Client: How does a binder grip a site where greasy side chains lie among arginines and acidic residues? My target is a flowering-plant dynein light chain: MVVEARKSVSHVETNLASVVAFLQVKVMVADMPGFMQVHAFRCARRTYDSLEKFSSKHMAYNMKKEFDKVYGPAWHCIVGSNFGSFVTHATGCFLYFSMEKLYILLFKTKVQKATD

My starting nanobody is: EVQLQASGGGFVQPGGSLRLSCAASGYTVSTYTMGWFRQAPGKEREFVSAIYGRRSGSTYYADSVKGRFTISRDNSKNTVYLQMNSLRAEDTATYYCAPIRITLSGPYPFTVDYWGQGTQVTVSS

Folding the sequences together gives this model.
Amino acid sequence: MVVEARKSVSHVETNLASVVAFLQVKVMVADMPGFMQVHAFRCARRTYDSLEKFSSKHMAYNMKKEFDKVYGPAWHCIVGSNFGSFVTHATGCFLYFSMEKLYILLFKTKVQKATD
Amino acid sequence: EVQLQASGGGFVQPGGSLRLSCAASGYTVSTYTMGWFRQAPGKEREFVSAIYGRRSGSTYYADSVKGRFTISRDNSKNTVYLQMNSLRAEDTATYYCAPIRITLSGPYPFTVDYWGQGTQVTVSS
């Protein structure tokens, strides 16, 4: 039987702590506003769960594309189970977290076109 | 047409066990994140458990049921289950299954677009 669509009155809200617990993410390092962190976690979970075959490249692409679209370029995203990193990033635009044994690095740099 | 039918409810004494089933038609349960929810009289519907879709198979439980309830999926029967052990009076509710869609914005981290009929679980001595 199909019932009419409706919004759930959920006990899980979009505050940072609730989202981290529900989406089963662990934040390693953050220099990023809470609402942007929540956006990143939702994007990561939705991408991971929706892909028929997991691809870290597809996940990184989807996250970067979403963040470029919503917050402006230039975002960068790295997804892997084991990597070292050291990056320079715009203030308030850096997030390093894990989900499903993957580590996800997401950060923004200033776009500056070469003079040509 | 999408249909969701939760079943397997009943009357049980405290400490007892029940297994709920959620049969779906019109889509494949292994593709989506599937959730169990419950609503006690006079209360709002609350999240119980989820099994994450596709490749993950990870599970998540509300604190109130962790360790007592187990969500699982049988793809050959296109069915999701909720094994409920060590039942308590506070577990009395109508239980619903539903596909969960993770949202990118809005006040909640997910939404449920469609609800099926629920199944009643009553835990009382």

Consultant: It must cover the greasy surface without leaving buried charges unpartnered. All structures and binding effects here are computed predictions, not measurements. Numbering runs sequentially along each chain, and each candidate is compared with the parent sequence, the best design so far.

Client: The binder's Thr59 backbone hydrogen-bonds to target Gln24, and its Val112 grazes target Arg6. Is p.Thr59Asn + p.Val112Glu likely to reinforce the interaction?

Consultant: No, it is likely to undermine it severely. No reliable pose emerges, and neither replacement can be blamed alone.

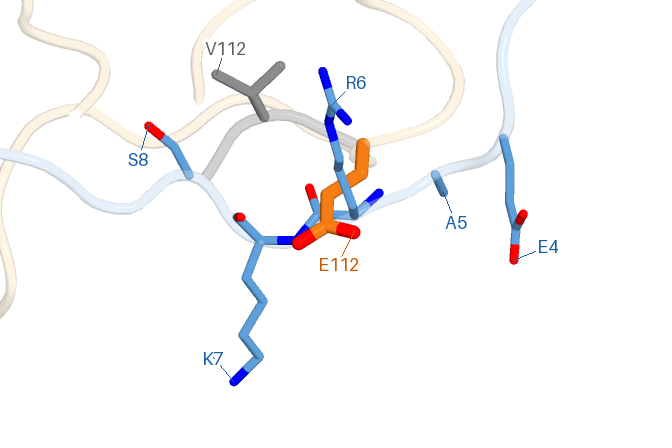
Close-up of p.Val112Glu laid onto the parent's pose near target Arg6, with the old side chain gray, the new orange and target residues blue. Dashes in these pictures mark polar contacts in a single prediction; some don't hold up in repeat predictions, and the text doesn't count them.

Client: In the binder's CDR3 loop, Ser105 hydrogen-bonds through its backbone to target Arg42. Would p.Ser105Gln make the binder better?

Consultant: Probably not; it looks unchanged. Glutamine keeps that bond, which needs no particular side chain.

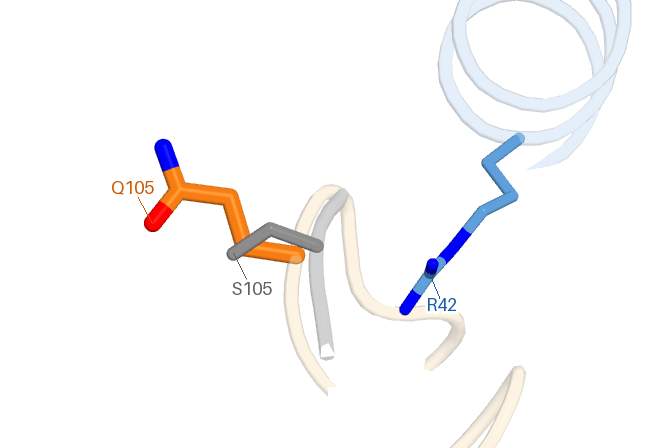
Close-up of p.Ser105Gln with target Arg42.

Client: Binder Pro107 makes backbone hydrogen bonds with target Thr14, while binder Phe110 rests against target Val12 and Phe22. Does p.Pro107Tyr + p.Phe110Gln tend to improve or spoil binding?

Consultant: It is predicted to spoil it badly, leaving no trustworthy pose. Lost loop rigidity, lost hydrophobic contact or both could be responsible.

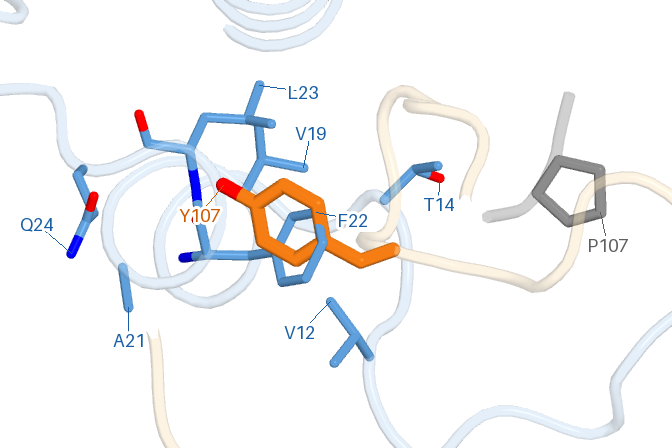
Close-up of p.Pro107Tyr laid onto the parent's pose near target Val12, Thr14 and Phe22.

Client: Were the binder to carry p.Ser105Val, at the serine bonded to target Arg42, how would it fare?

Consultant: Likely on par with the parent sequence. The backbone bond persists, and valine adds no contact.

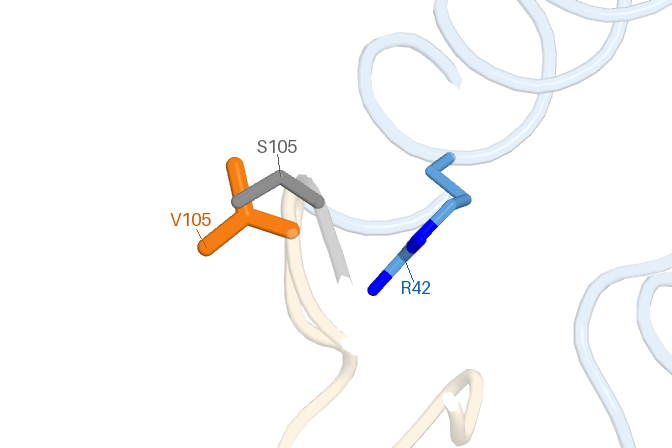
Close-up of p.Ser105Val with target Arg42.

Client: The binder's Gly106 backbone also bonds to target Arg42, and its Pro109 lies against target Val12, Glu13 and Phe22. Is p.Gly106Glu + p.Pro109Arg predicted to strengthen or weaken binding?

Consultant: It is predicted to weaken it greatly, with no dependable pose. Large charged side chains may fit poorly in this turn, beside partly greasy target surface.

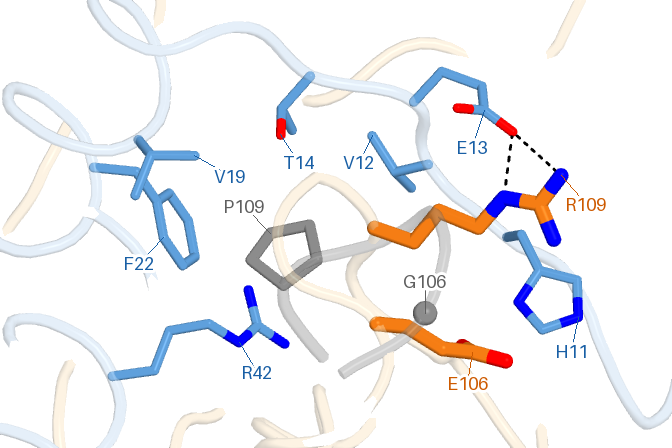
Close-up of p.Gly106Glu + p.Pro109Arg with target Val12, Glu13, Phe22 and Arg42.

Client: Imagine changing only that glycine, with p.Gly106Ile. How would affinity compare?

Consultant: Predicted affinity is lower. The backbone bond survives and binder Leu104 reaches target Glu66, but binder Thr103 loses a hydrogen bond to target Arg42. Branched bulk may distort the turn.

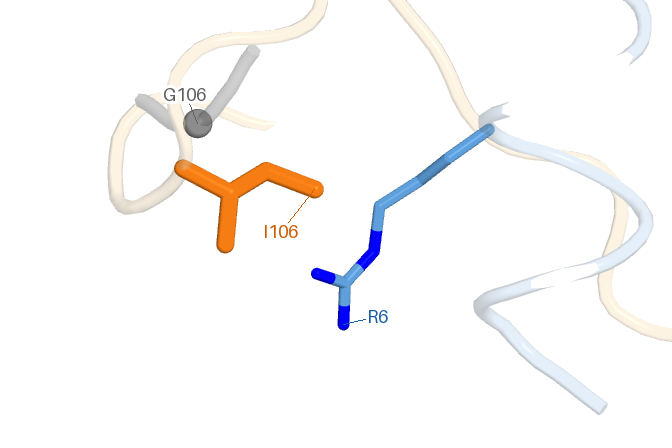
Close-up of p.Gly106Ile near target Arg6, with the parent laid onto the new pose.

Client: Binder Leu104 nestles against Arg42, Cys43 and Arg46 on a target helix. Is p.Leu104Ile likely to reinforce the interaction?

Consultant: No, it likely leaves it as is. Isoleucine still touches Cys43 and Arg46, apparently an adequate substitute.

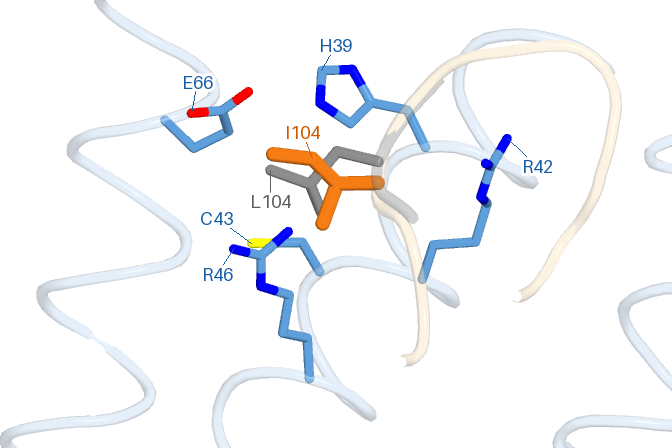
Close-up of p.Leu104Ile with target Arg42, Cys43 and Arg46.

Client: In CDR2, binder Arg55 touches target Tyr48 and Leu51 through Phe54, bonding to the backbone there. Binder Ser56 touches Tyr48 and bonds to target Glu100. Would p.Arg55Tyr + p.Ser56His make the binder better?

Consultant: Probably not; it looks unchanged. Neither new residue holds a lasting contact, which suggests the old ones are dispensable.

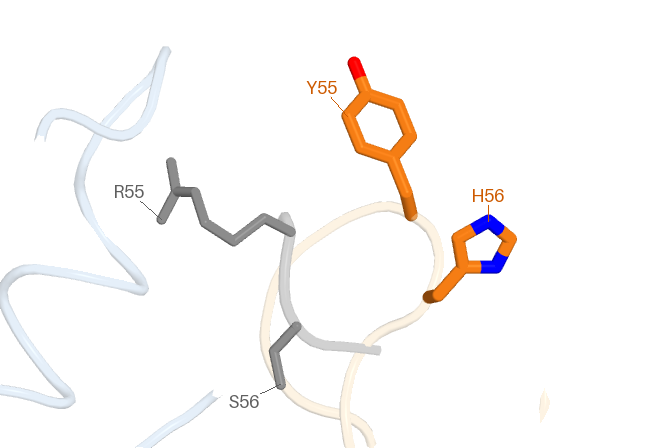
Close-up of p.Arg55Tyr + p.Ser56His, with the parent laid onto the new pose and no target residue near enough to draw.

Client: Take binder Arg55 again, with Gly106, the partner of target Arg42. Does p.Arg55Phe + p.Gly106Ser improve or spoil binding?

Consultant: In the prediction, it does neither. Phenylalanine retains much of the packing and serine keeps the backbone bond, but binder Thr103 and Ser105 lose their bonds to Arg42. The contacts don't explain why that is tolerated.

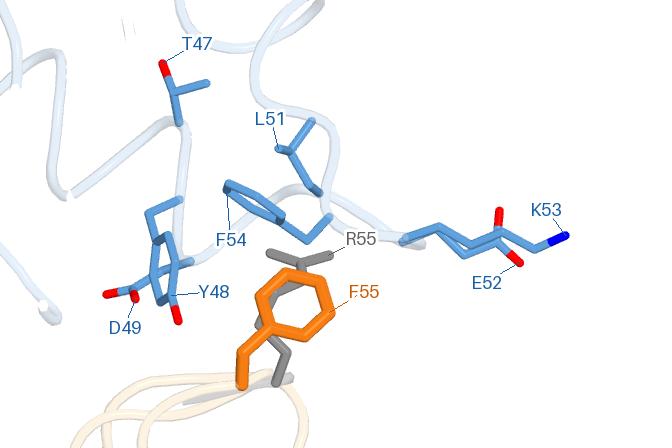
Close-up of p.Arg55Phe with target Tyr48, Leu51, Lys53 and Phe54.

Client: How would the binder fare with p.Leu104Asp, replacing the leucine against target Arg42, Cys43 and Arg46?

Consultant: Likely level with the parent sequence. Aspartate forms a salt bridge with Arg46 but approaches target Glu66, so attraction and repulsion may cancel.

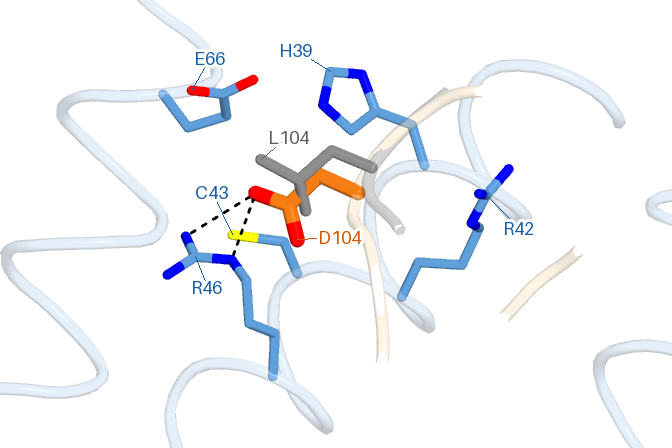
Close-up of p.Leu104Asp with target Cys43, Arg46 and Glu66.

Client: Binder Thr31, in CDR1, just brushes target Asp49, and binder Ser105 has its bond to Arg42. Does p.Thr31Tyr + p.Ser105Ile strengthen or weaken binding?

Consultant: Neither; predicted binding stays about the same. Both new residues merely repeat the old contacts.

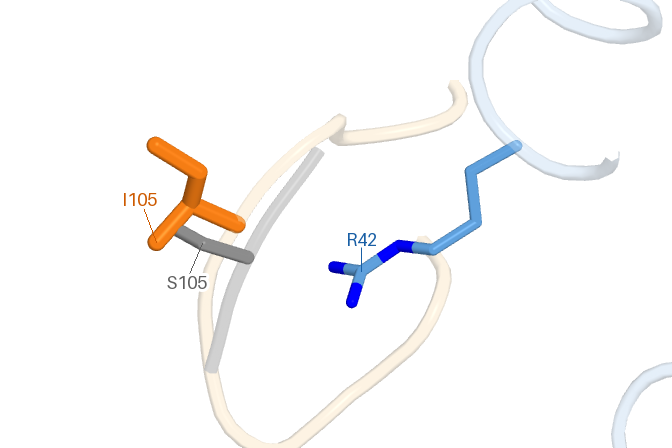
Close-up of p.Ser105Ile with target Arg42.

Client: Imagine a candidate differing only at that serine, by p.Ser105Tyr. How would affinity compare?

Consultant: Predicted affinity is higher, and this becomes the parent sequence. Tyrosine keeps the backbone bond and adds a hydrogen bond to target Glu66, which glutamine, valine and isoleucine do not make. That reach probably explains the gain. Binder Thr33 and Trp115 also pick up target Asp49 and Val9, respectively, but they do so in the previous candidate without benefit.

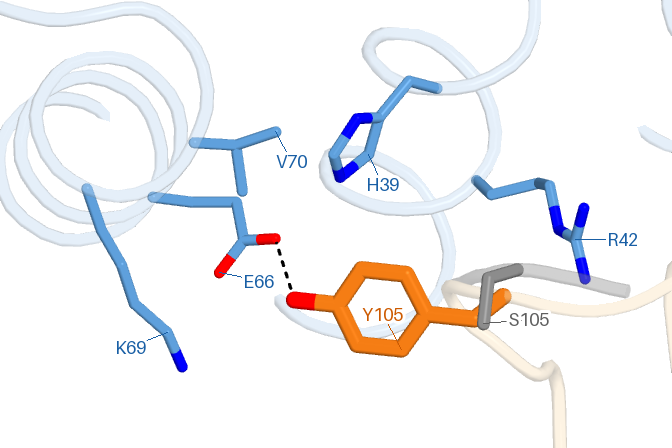
Close-up of p.Ser105Tyr with target Arg42, Glu66, Lys69 and Val70.

Client: In this parent, binder Arg55 only skims target Tyr48 and Phe54, and binder Pro109 touches target Val12 and Phe22. Is p.Arg55Ser + p.Pro109Leu likely to reinforce the interaction?

Consultant: Yes, it likely does, and both replacements carry forward. Serine hydrogen-bonds to Tyr48, while leucine keeps proline's partners and adds target Val19 and Arg42. Fuller hydrophobic packing plausibly helps, though neither replacement is isolated.

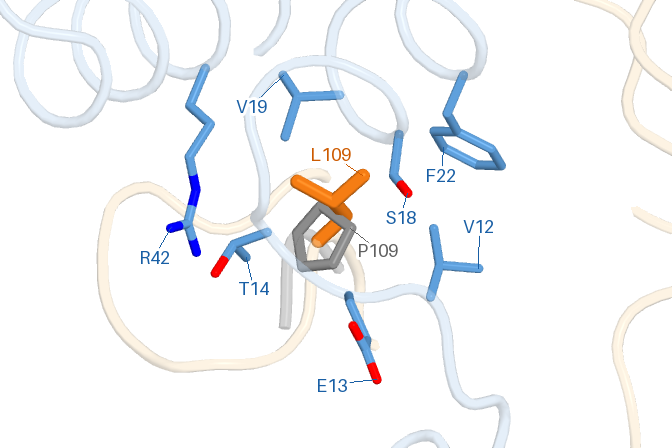
Close-up of p.Pro109Leu with target Val12, Val19, Phe22 and Arg42.

Client: Binder Arg54 leans on target Tyr48 and bonds to the backbones of Tyr48, Leu51 and Glu52. Would p.Arg54Asp make the binder better?

Consultant: Probably not; it looks worse. Aspartate bonds only to Tyr48. It is shorter and cannot donate hydrogen bonds to backbone carbonyls, which may explain the decline.

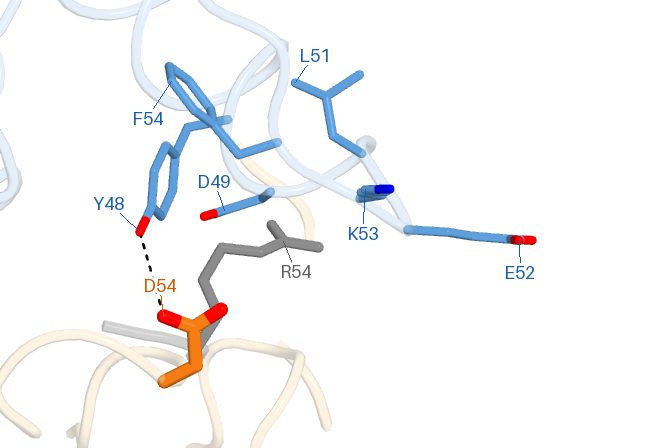
Close-up of p.Arg54Asp with target Tyr48, Leu51 and Glu52.

Client: Binder Ile102 touches target Leu23 and Arg45, and its backbone bonds to Arg46. Binder Phe110 covers target Ser10, Val12 and Phe22. Does p.Ile102Leu + p.Phe110Leu improve or spoil binding?

Consultant: It is expected to spoil it. Leu102 trades Leu23 for Phe22 and loses the Arg46 bond, while Leu110 loses Val12. Both remain greasy, so shape seems to matter at one position or both.

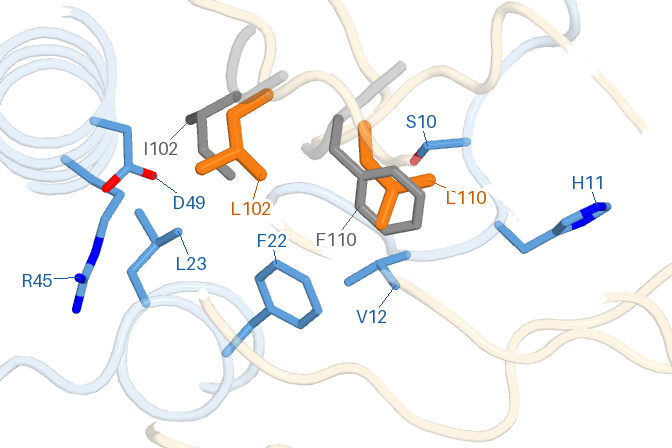
Close-up of p.Ile102Leu + p.Phe110Leu with target Val12, Phe22, Leu23 and Arg45.

Client: Binder Tyr52 bonds to the target's Phe22 backbone and touches Gln24 and Arg45, while binder Ile102 still meets Leu23, Arg45 and Arg46. How would p.Tyr52Leu + p.Ile102Phe fare?

Consultant: Likely better than the parent sequence, so both are kept. Each new side chain presses against target Phe22 and Leu23, and Phe102 retains Arg45. CDR2 and CDR3 may now form a shared hydrophobic cover. Binder Arg101 also no longer sits near target Arg46, possibly easing repulsion. The credit belongs to the pair.

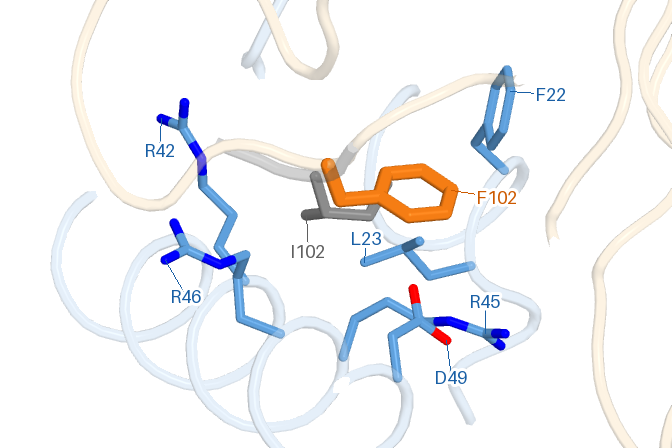
Close-up of p.Ile102Phe with target Phe22, Leu23 and Arg45.

Client: Which design comes out best overall?

Consultant: The one carrying p.Tyr52Leu + p.Arg55Ser + p.Ile102Phe + p.Ser105Tyr + p.Pro109Leu. It is predicted to be far better than the start, with a confidently modelled interface: EVQLQASGGGFVQPGGSLRLSCAASGYTVSTYTMGWFRQAPGKEREFVSAILGRSSGSTYYADSVKGRFTISRDNSKNTVYLQMNSLRAEDTATYYCAPIRFTLYGPYLFTVDYWGQGTQVTVSS

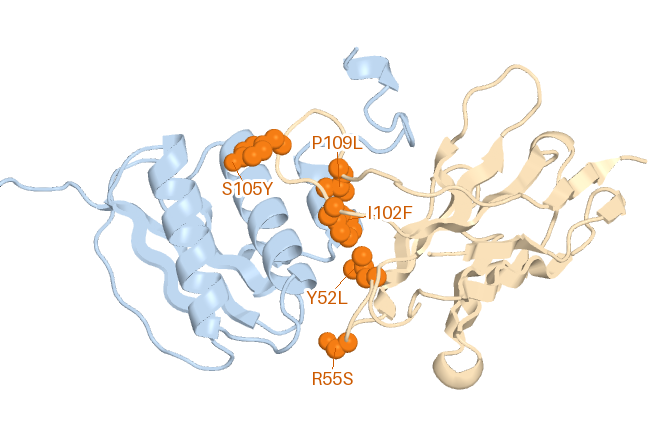
The whole final complex, with the target pale blue, the binder pale orange and side chains that differ from the start as orange spheres.

Client: What does this target want from a binder?

Consultant: The predictions favor hydrophobic cover centered on target Phe22. Binder Leu52 and Phe102 take the Leu23 side, and Leu109 and Phe110 the Val12 side, supported by framework Phe47 and Tyr60. They also favor polar partners around that patch: a CDR3 backbone that hydrogen-bonds to target Arg42, a tyrosine at binder position 105 reaching target Glu66, and a long donor like binder Arg54 for the target backbone at Leu51.

Binder positions 55 and 104 tolerate varied chemistry. The predictions argue against isoleucine at 106 and aspartate at 54. On the weaker evidence of paired replacements, they also discourage charges at 106 and 109, giving up Pro107 or Phe110, and combining Asn59 with Glu112.